The nanobody covered a patch of an RloB family protein from Thermophilibacter mediterraneus where helices, a strand and several loops come together, mixing hydrophobic side chains with charged ones. Every structure and outcome described here came from computed models of the complex, not from measurement.

Target: MARSSLRRRAARRSPGRVVAFVSEGTVTEPEYVERVRLMRGVPSGALRYVRAGKSNPLGLVRAAVRERCENARAARSGSQPLVDEWWVLFDTEGAVHPQAGIGEAIALARKEGIRVAMSDPCFEYWLLLHYRYTTREYGSAEEVIRDLREFMPSYSRDNKRPVGPGLADRLDAALRNAGRVRDRNRRDGTTSPMTDVDLFVRSALGLPPGD

Starting nanobody: EVQLLESGGGLVQAGDSLRLSCAASGRTFFIDAMGWFRQAPGKEREFVAAIYWYDSSTYYADSVKGRFTISRDNAKNTVYLQMNSLKPEDTAIYYCAARPYGYLGSLSSERGYIYWGQGTQVTVSS

Folding the sequences together gives this model.
Amino acid sequence: MARSSLRRRAARRSPGRVVAFVSEGTVTEPEYVERVRLMRGVPSGALRYVRAGKSNPLGLVRAAVRERCENARAARSGSQPLVDEWWVLFDTEGAVHPQAGIGEAIALARKEGIRVAMSDPCFEYWLLLHYRYTTREYGSAEEVIRDLREFMPSYSRDNKRPVGPGLADRLDAALRNAGRVRDRNRRDGTTSPMTDVDLFVRSALGLPPGD
Amino acid sequence: EVQLLESGGGLVQAGDSLRLSCAASGRTFFIDAMGWFRQAPGKEREFVAAIYWYDSSTYYADSVKGRFTISRDNAKNTVYLQMNSLKPEDTAIYYCAARPYGYLGSLSSERGYIYWGQGTQVTVSS
């Protein structure tokens, strides 16, 4: 009896890549990532947000390490797919007074094999790059958010959902703009503004590295 | 931006010791490694030693292993190169260099170091 053609082929479980992330923010980052995941048709099991309960960079990296260990155990028992890459997303909160422990977080992530997507001053700079290329020096996250409101008028302290016209359609522009900023910074010896969220997004969506 | 200021160079005799210092200022939280490179007259610049900024892992060129020690003083944002048993072939301009996070290449490669000091002369006479 050859009726296997009517069954959904066992959903492609291999060799699908699974990426997980932990973020400093609990609203903007995970909601943005979910919108991008849906737009690009990435299965919900292939891109996983993990709530860490910590807000500082070092605590986020430690949480990612812990969650990776727990995932490895669950994968051995078959209750979860193994996560292939772990990312931590955090902000520097401006060039003048960076968050304490950023250097320690980066060093621990390197030692443990955790990927870091840092944004200076903040994740909203990545959102702004969807709408415009800019290397303006920002003294604070507030200055970035002010510029972002030109394109996301409803974005505010009270409404951190990243809802703006055409945001998902502008992803390719944002990827190009972030790469241009990175190239300019390396060429000119500057460190701000910057974001590595584009590298995370490329990994999460299975796109080639942009460099 | 990151600025690097070397000090400690000079004229010494073979067998002597000398300690170089490199003070870093500015946005140093972006730095993942510091290195020393040197350039002898008529030669290309070469790697000497490097240290990861926050975990003290160290790397050395074969020509200096056992004689040179790189270290970091976290309180002073300063990296040192202790040079013992100096030889005339150690004569060179010594450059301090800093590598920002996000570069994945070897610590011995110049390509990752985008901040450089002006160099300090070390001369070892026989």

Residues are numbered sequentially along each chain, not by an antibody scheme. Each variant carried swaps in the nanobody and was compared with the template, the best design up to that point.

R27N+Y54H changed Arg27 in CDR1, which formed a salt bridge with the target's Asp120 and a hydrogen bond to Thr191, and Tyr54 in CDR2, which lay against the target's Gly103 and Glu104. Following these swaps, the complex was predicted to be less stable. No reliable pose emerged. Asparagine is too short and neutral to replace an arginine salt bridge, though the smaller ring at 54 may also have contributed.

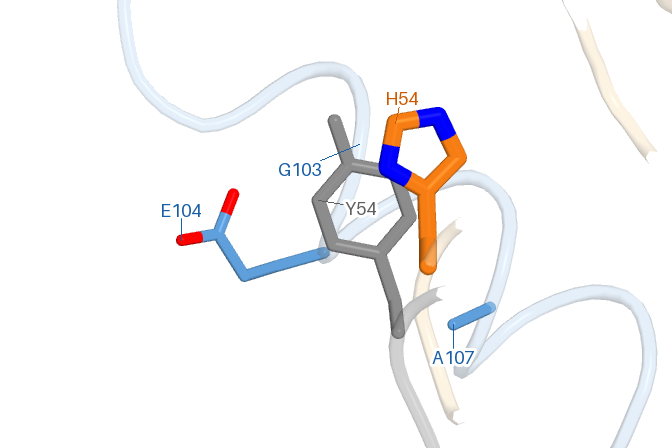
Y54H near the target's Gly103, Glu104 and Ala107, with the old side chain gray, the new one orange and target residues blue. The close-ups each come from a single predicted structure, whose polar contacts are dashed; the text follows the consensus of the predictions, so the two can differ.

F29V+F30Y altered neighboring CDR1 rings: Phe29 rested on the target's Pro98 and Ile102, and Phe30 on its Met118, Thr191 and Met194. The pair was computed to be unfavorable for binding, and the nanobody's placement became uncertain. Either lost bulk at 29 or a hydroxyl pushed toward the methionines could have been responsible.

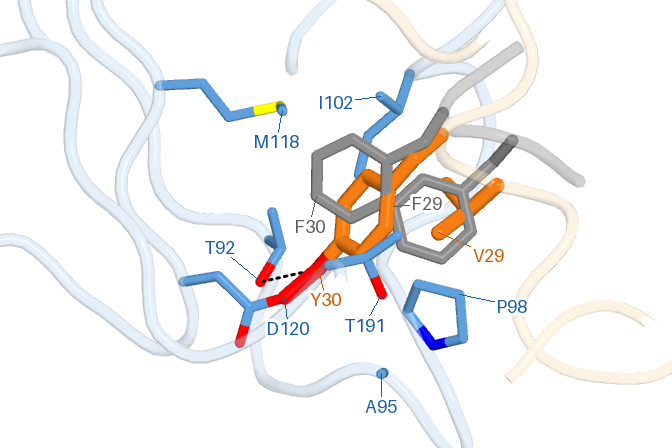
F30Y and F29V among the target's Pro98, Ile102, Met118 and Thr191.

Y52D+Y101T replaced Tyr52, which leaned on the target's Arg110, and CDR3's Tyr101, which contacted the target's Ile106, Met118 and Met194 and hydrogen-bonded to Asp196. The modelled interaction lost strength against the template, leaving no dependable pose. Threonine probably could not span the surface that Tyr101 had covered, though Asp52 shared the suspicion.

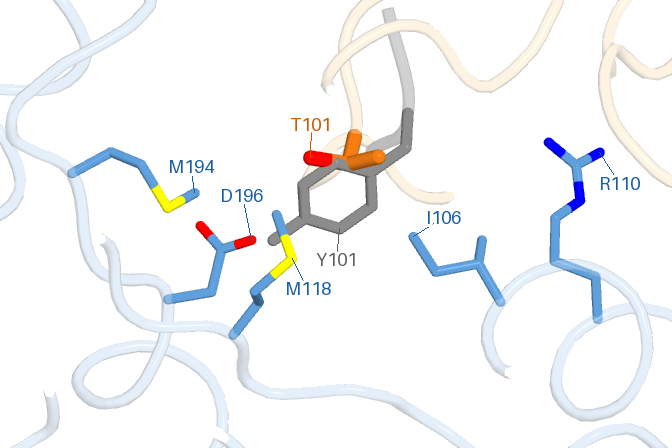
Y101T beside the target's Ile106, Met118, Met194 and Asp196.

Y101H+I114V changed the same tyrosine along with Ile114, which only grazed the target's Arg186 and Gly189. Predicted binding was impaired, and the model did not settle on an arrangement. Histidine keeps a ring but is smaller and more polar, plausibly a poor match for isoleucine and methionine; the effect of Val114 could not be separated.

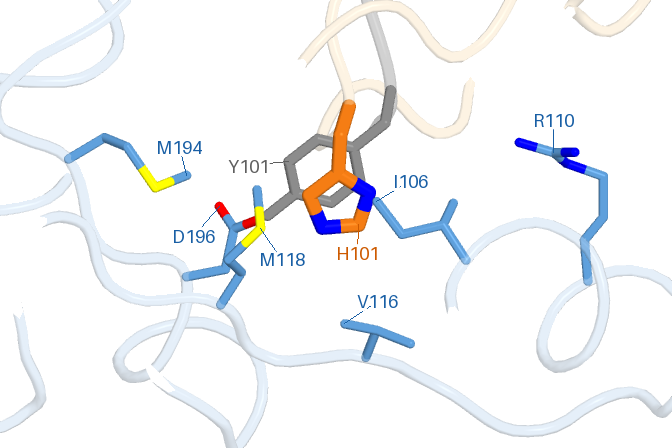
Y101H with the target's Ile106, Val116, Met118 and Asp196.

F29H+Y52D took Phe29 from the target's Pro98 and Ile102, and Tyr52 from its Arg110. The resulting complex was expected to be less stable, and its geometry was unresolved. Both swaps made hydrophobic contacts more polar, and any attraction between Asp52 and the arginine apparently did not compensate.

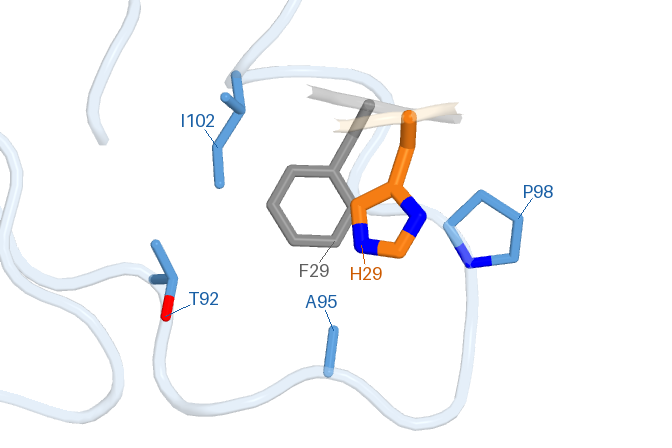
F29H next to the target's Thr92, Pro98 and Ile102.

L104E+S106P involved two CDR3 residues with no consistent target contact. The combination was predicted to be favorable for binding and became the template. Neither new residue engaged the target, so contacts did not explain the gain. Proline may have stiffened the loop, or glutamate may have suited the arginine-rich target.

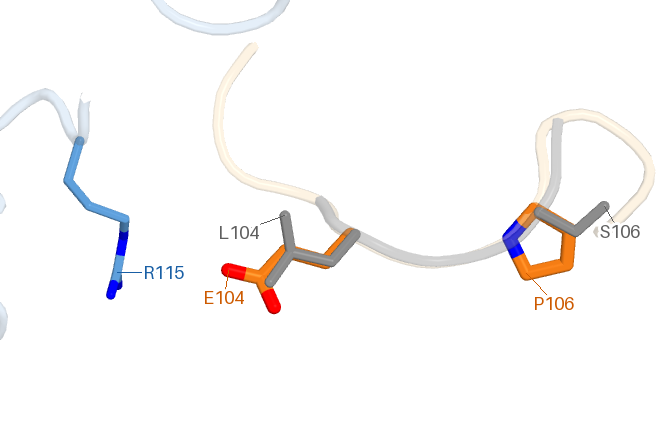
L104E and S106P, with the target's Arg115.

F29I came alone, at a point when Phe29 touched the target's Thr92, Pro98 and Ile102. The computed interaction lost strength against the template. Ile29 merely brushed the target's Gln99, while the nanobody's Phe30 gained the target's Thr92 and lost Met194. In this setting, the smaller side chain seemed unable to take over the ring's packing.

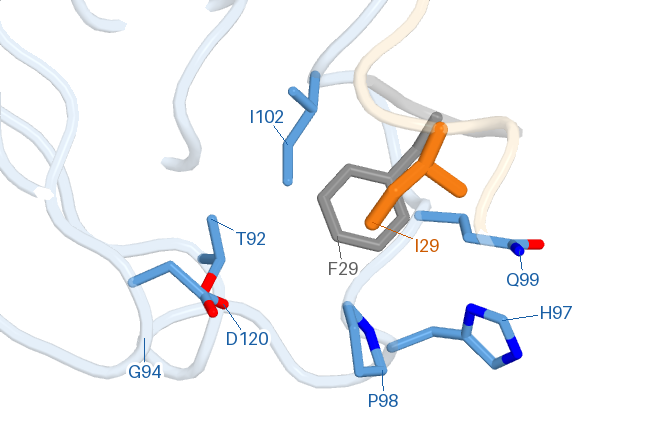
F29I near the target's Thr92, Pro98, Gln99 and Ile102.

F29I+Y52K repeated that swap and also replaced Tyr52, still lying against the target's Arg110. Modelled binding was severely impaired, with no trustworthy pose. The drop was larger than with F29I alone, perhaps because lysine brought positive charge toward the arginine.

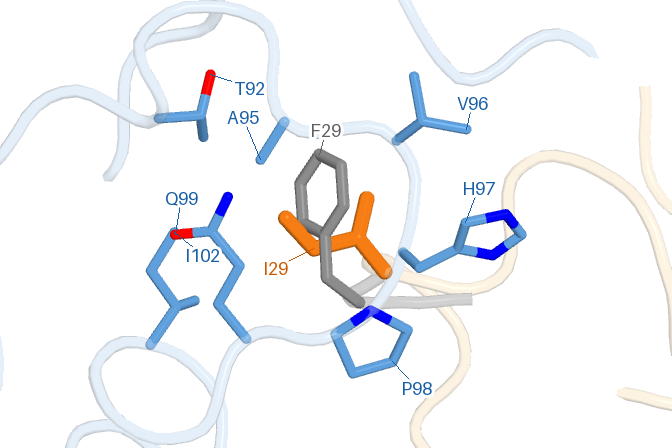
F29I alongside the target's Val96, His97, Pro98 and Ile102.

R27K+Y115S changed Arg27, the partner of the target's Asp120 and Thr191, and CDR3's Tyr115, which covered the target's Gly189 and hydrogen-bonded to its backbone. The complex was predicted to be less stable. Lys27 kept the salt bridge and hydrogen-bonded to the target's Ser192 instead, whereas Ser115 made no lasting contact. Losing the tyrosine's reach looked the likelier cost, although neither swap was tried alone.

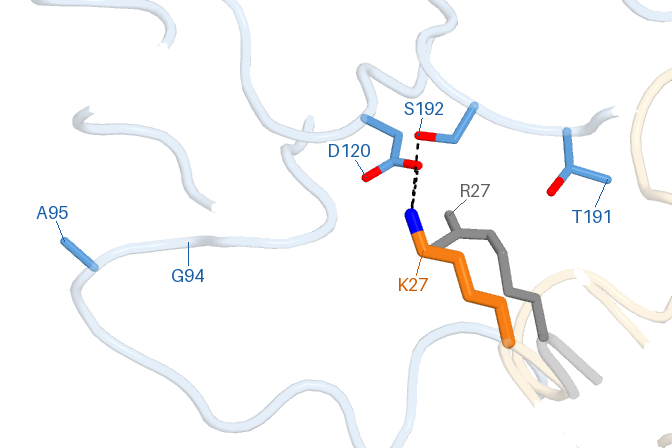
R27K with the target's Asp120, Thr191 and Ser192.

R27Y+F30Y+Y101F altered Arg27 again, together with Phe30, then against the target's Met118, Asp120, Thr191 and Met194. It also changed Tyr101, which touched the target's Ile106 and Met118 and hydrogen-bonded to Asp196 and the Val116 backbone. The set was computed to be highly unfavorable for binding, and the nanobody could not be placed reliably. Removing the charge at 27, adding a hydroxyl at 30 and removing one at 101 could each have hurt.

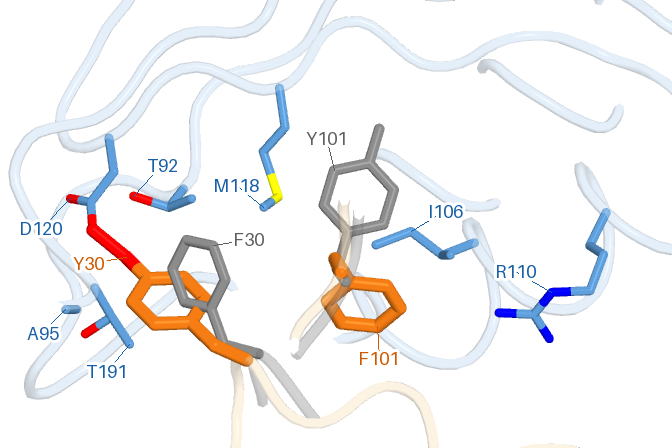
F30Y and Y101F among the target's Ile106, Met118, Asp120 and Thr191.

F29I+Y52K+R99I again replaced Phe29, on the target's Thr92, Pro98 and Ile102, and Tyr52, on its Arg110. CDR3's Arg99 had no steady contact in the template, though it had sat near the target's Arg110 in the starting design. The predicted interaction gained a great deal of strength, and this variant became the template.

Ile29 now nestled against the target's Val96, His97 and Ile102, with a backbone-to-backbone hydrogen bond to Val96. Lys52 and Ile99 held no stable contacts. The nanobody's Tyr54 gained the target's Ile106 and Ala107, and its Ile114 gained Arg186, while the hydrogen bonds from Arg27 to the target's Thr191 and from Tyr101 to its Asp196 disappeared. Only R99I distinguished this variant from F29I+Y52K, so it made the difference in that background, possibly by removing positive charge near Arg110 and letting the loops resettle.

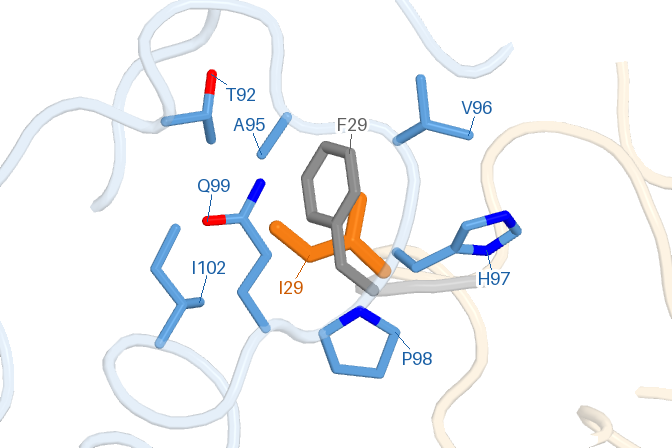
F29I against the target's Val96, His97 and Ile102.

M34I changed a CDR1 methionine that did not engage the target. Predicted binding was improved, and the swap was carried forward. Ile34 also stayed out of the interface. This position usually points into the nanobody's core, so a more rigid, branched side chain may have steadied CDR1 indirectly.

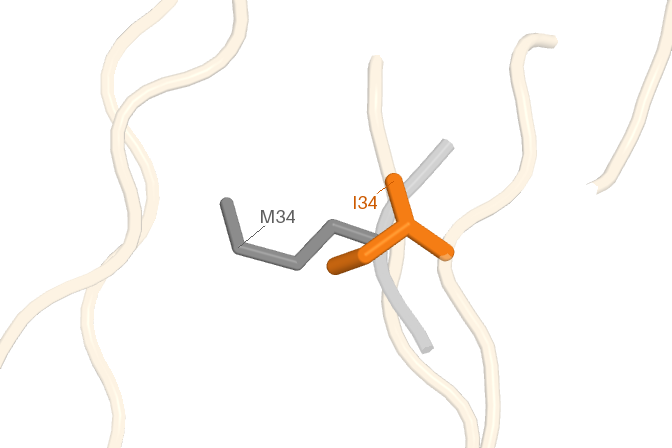
M34I, with no target residue close enough to be drawn.

F30Y+P100Y+G102E changed Phe30, on the target's Met118, Asp120, Thr191 and Met194; Pro100, in glancing contact with the target's Arg186; and Gly102, whose backbone hydrogen-bonded to that arginine. The modelled complex was much less stable and had no well-defined pose. Replacing both proline and glycine could have reshaped CDR3, and Tyr30 again brought a hydroxyl to a largely hydrophobic site.

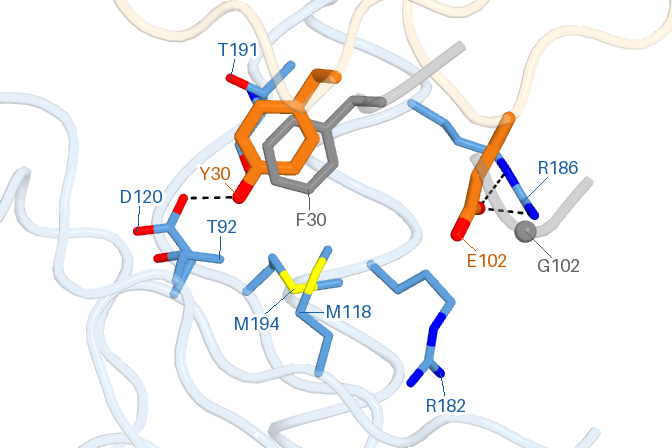
F30Y and G102E near the target's Met118, Arg186, Thr191 and Met194.

I29F restored the original ring where Ile29 now touched the target's Gln99 and Ile102. It was predicted to be strongly unfavorable for binding. Phe29 reached the target's Thr92, Ile102 and Met118, while the nanobody's Tyr101 picked up the target's Arg110 and its Ile114 picked up Gly189. These contacts did not account for the loss. Since phenylalanine had been preferred earlier, the best residue at 29 evidently depended on the rest of the nanobody.

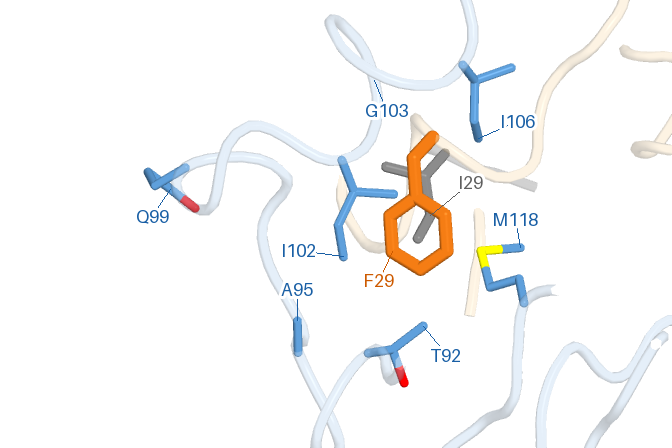
I29F beside the target's Thr92, Ile102 and Met118.

I29F+S56G paired that reversal with a swap at CDR2's Ser56, which had no regular target partner. The computed interaction lost much of the template's strength. Phe29 again met the target's Thr92, Ile102 and Met118, and Gly56 stayed clear. The ring alone had already produced a large loss, and glycine did not rescue it.

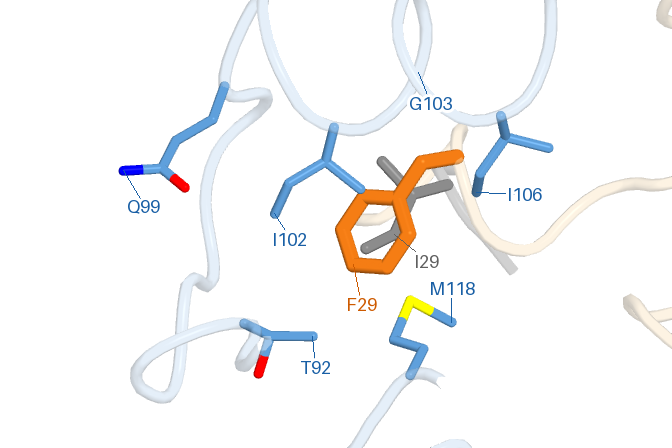
I29F with the target's Thr92, Gln99, Ile102 and Met118.

D32Y+Y54F changed CDR1's Asp32, salt-bridged to the target's Arg110, and Tyr54, which lay along the target's Gly103, Ile106, Ala107 and Arg110. Binding was predicted to be badly impaired. Tyr32 touched the arginine but could not pair with its charge, and Phe54 kept the other helix contacts while losing that one. The nanobody's Ile114 also left the target's Arg186. The missing salt bridge was a likely cause, though the lost hydroxyl could have mattered too.

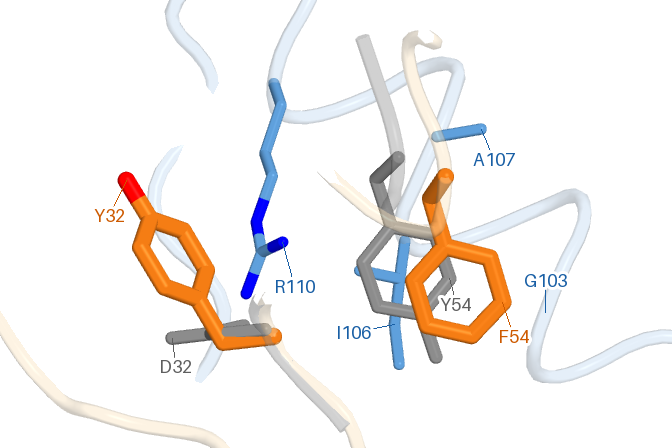
Y54F and D32Y along the target's Gly103, Ile106, Ala107 and Arg110.

D32E+S109D changed the same partner of the target's Arg110, plus CDR3's Ser109, which had no persistent contact. The complex was computed to be more stable, and both swaps were kept. Glu32 preserved the salt bridge, while Asp109 found no partner. Glutamate's longer reach or the added negative charge may have helped; the pairing left that open.

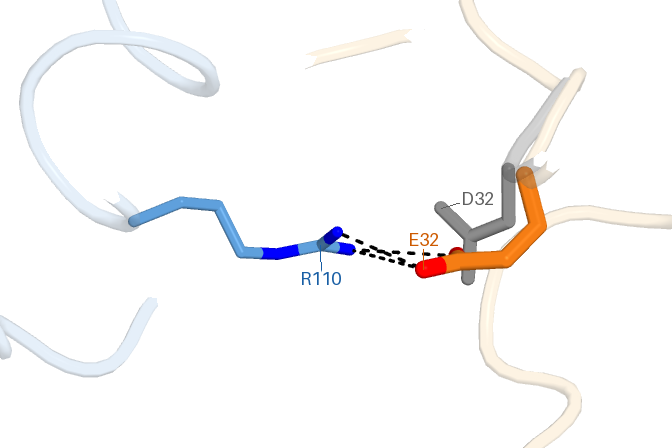
D32E facing the target's Arg110.

That variant was the best overall, carrying F29I+D32E+M34I+Y52K+R99I+L104E+S106P+S109D. Its interface was modelled with confidence, and its predicted binding was far better than the starting design's.

Final nanobody: EVQLLESGGGLVQAGDSLRLSCAASGRTIFIEAIGWFRQAPGKEREFVAAIKWYDSSTYYADSVKGRFTISRDNAKNTVYLQMNSLKPEDTAIYYCAAIPYGYEGPLSDERGYIYWGQGTQVTVSS

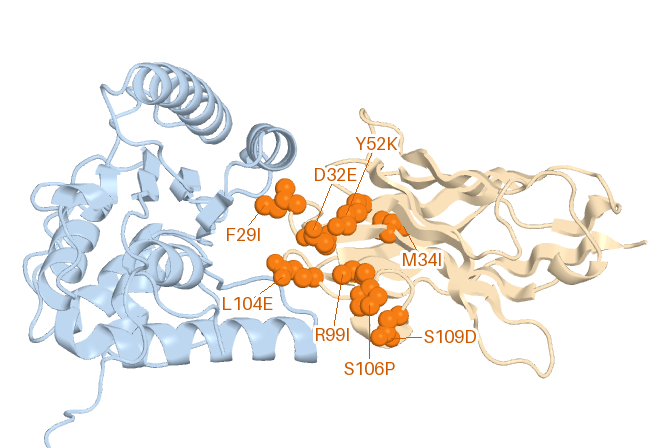
The final complex, with the target pale blue, the nanobody pale orange and side chains that differ from the start as orange spheres.

For this target, the predictions favored hydrophobic cover between oppositely charged anchors. The nanobody's Phe30 covered the target's Met118 and Met194, its Tyr101 covered Ile106 and Met118, and its Tyr54 lay along the helix from Gly103 to Arg110. At the edges, Arg27 paired with the target's Asp120, and an acid at 32 with the target's Arg110. In CDR3, the Gly102 backbone and Ile114 engaged the target's Arg186, while Tyr115 reached the target's Gly189. Position 29 suited a hydrophobic residue against the target's Ile102, with isoleucine preferred once Lys52 and Ile99 were present. Several gains came from outside the direct contacts, including Ile34 and the Glu104 and Pro106 pair.

The predictions argued against neutral residues at 27 or 32, tyrosine at 30, and smaller or less polar replacements for the tyrosines at 54, 101 and 115, although all of these were tried only in combination. They also disfavored keeping arginine at 99 alongside Ile29 and Lys52, or returning phenylalanine to 29 once that arginine was gone.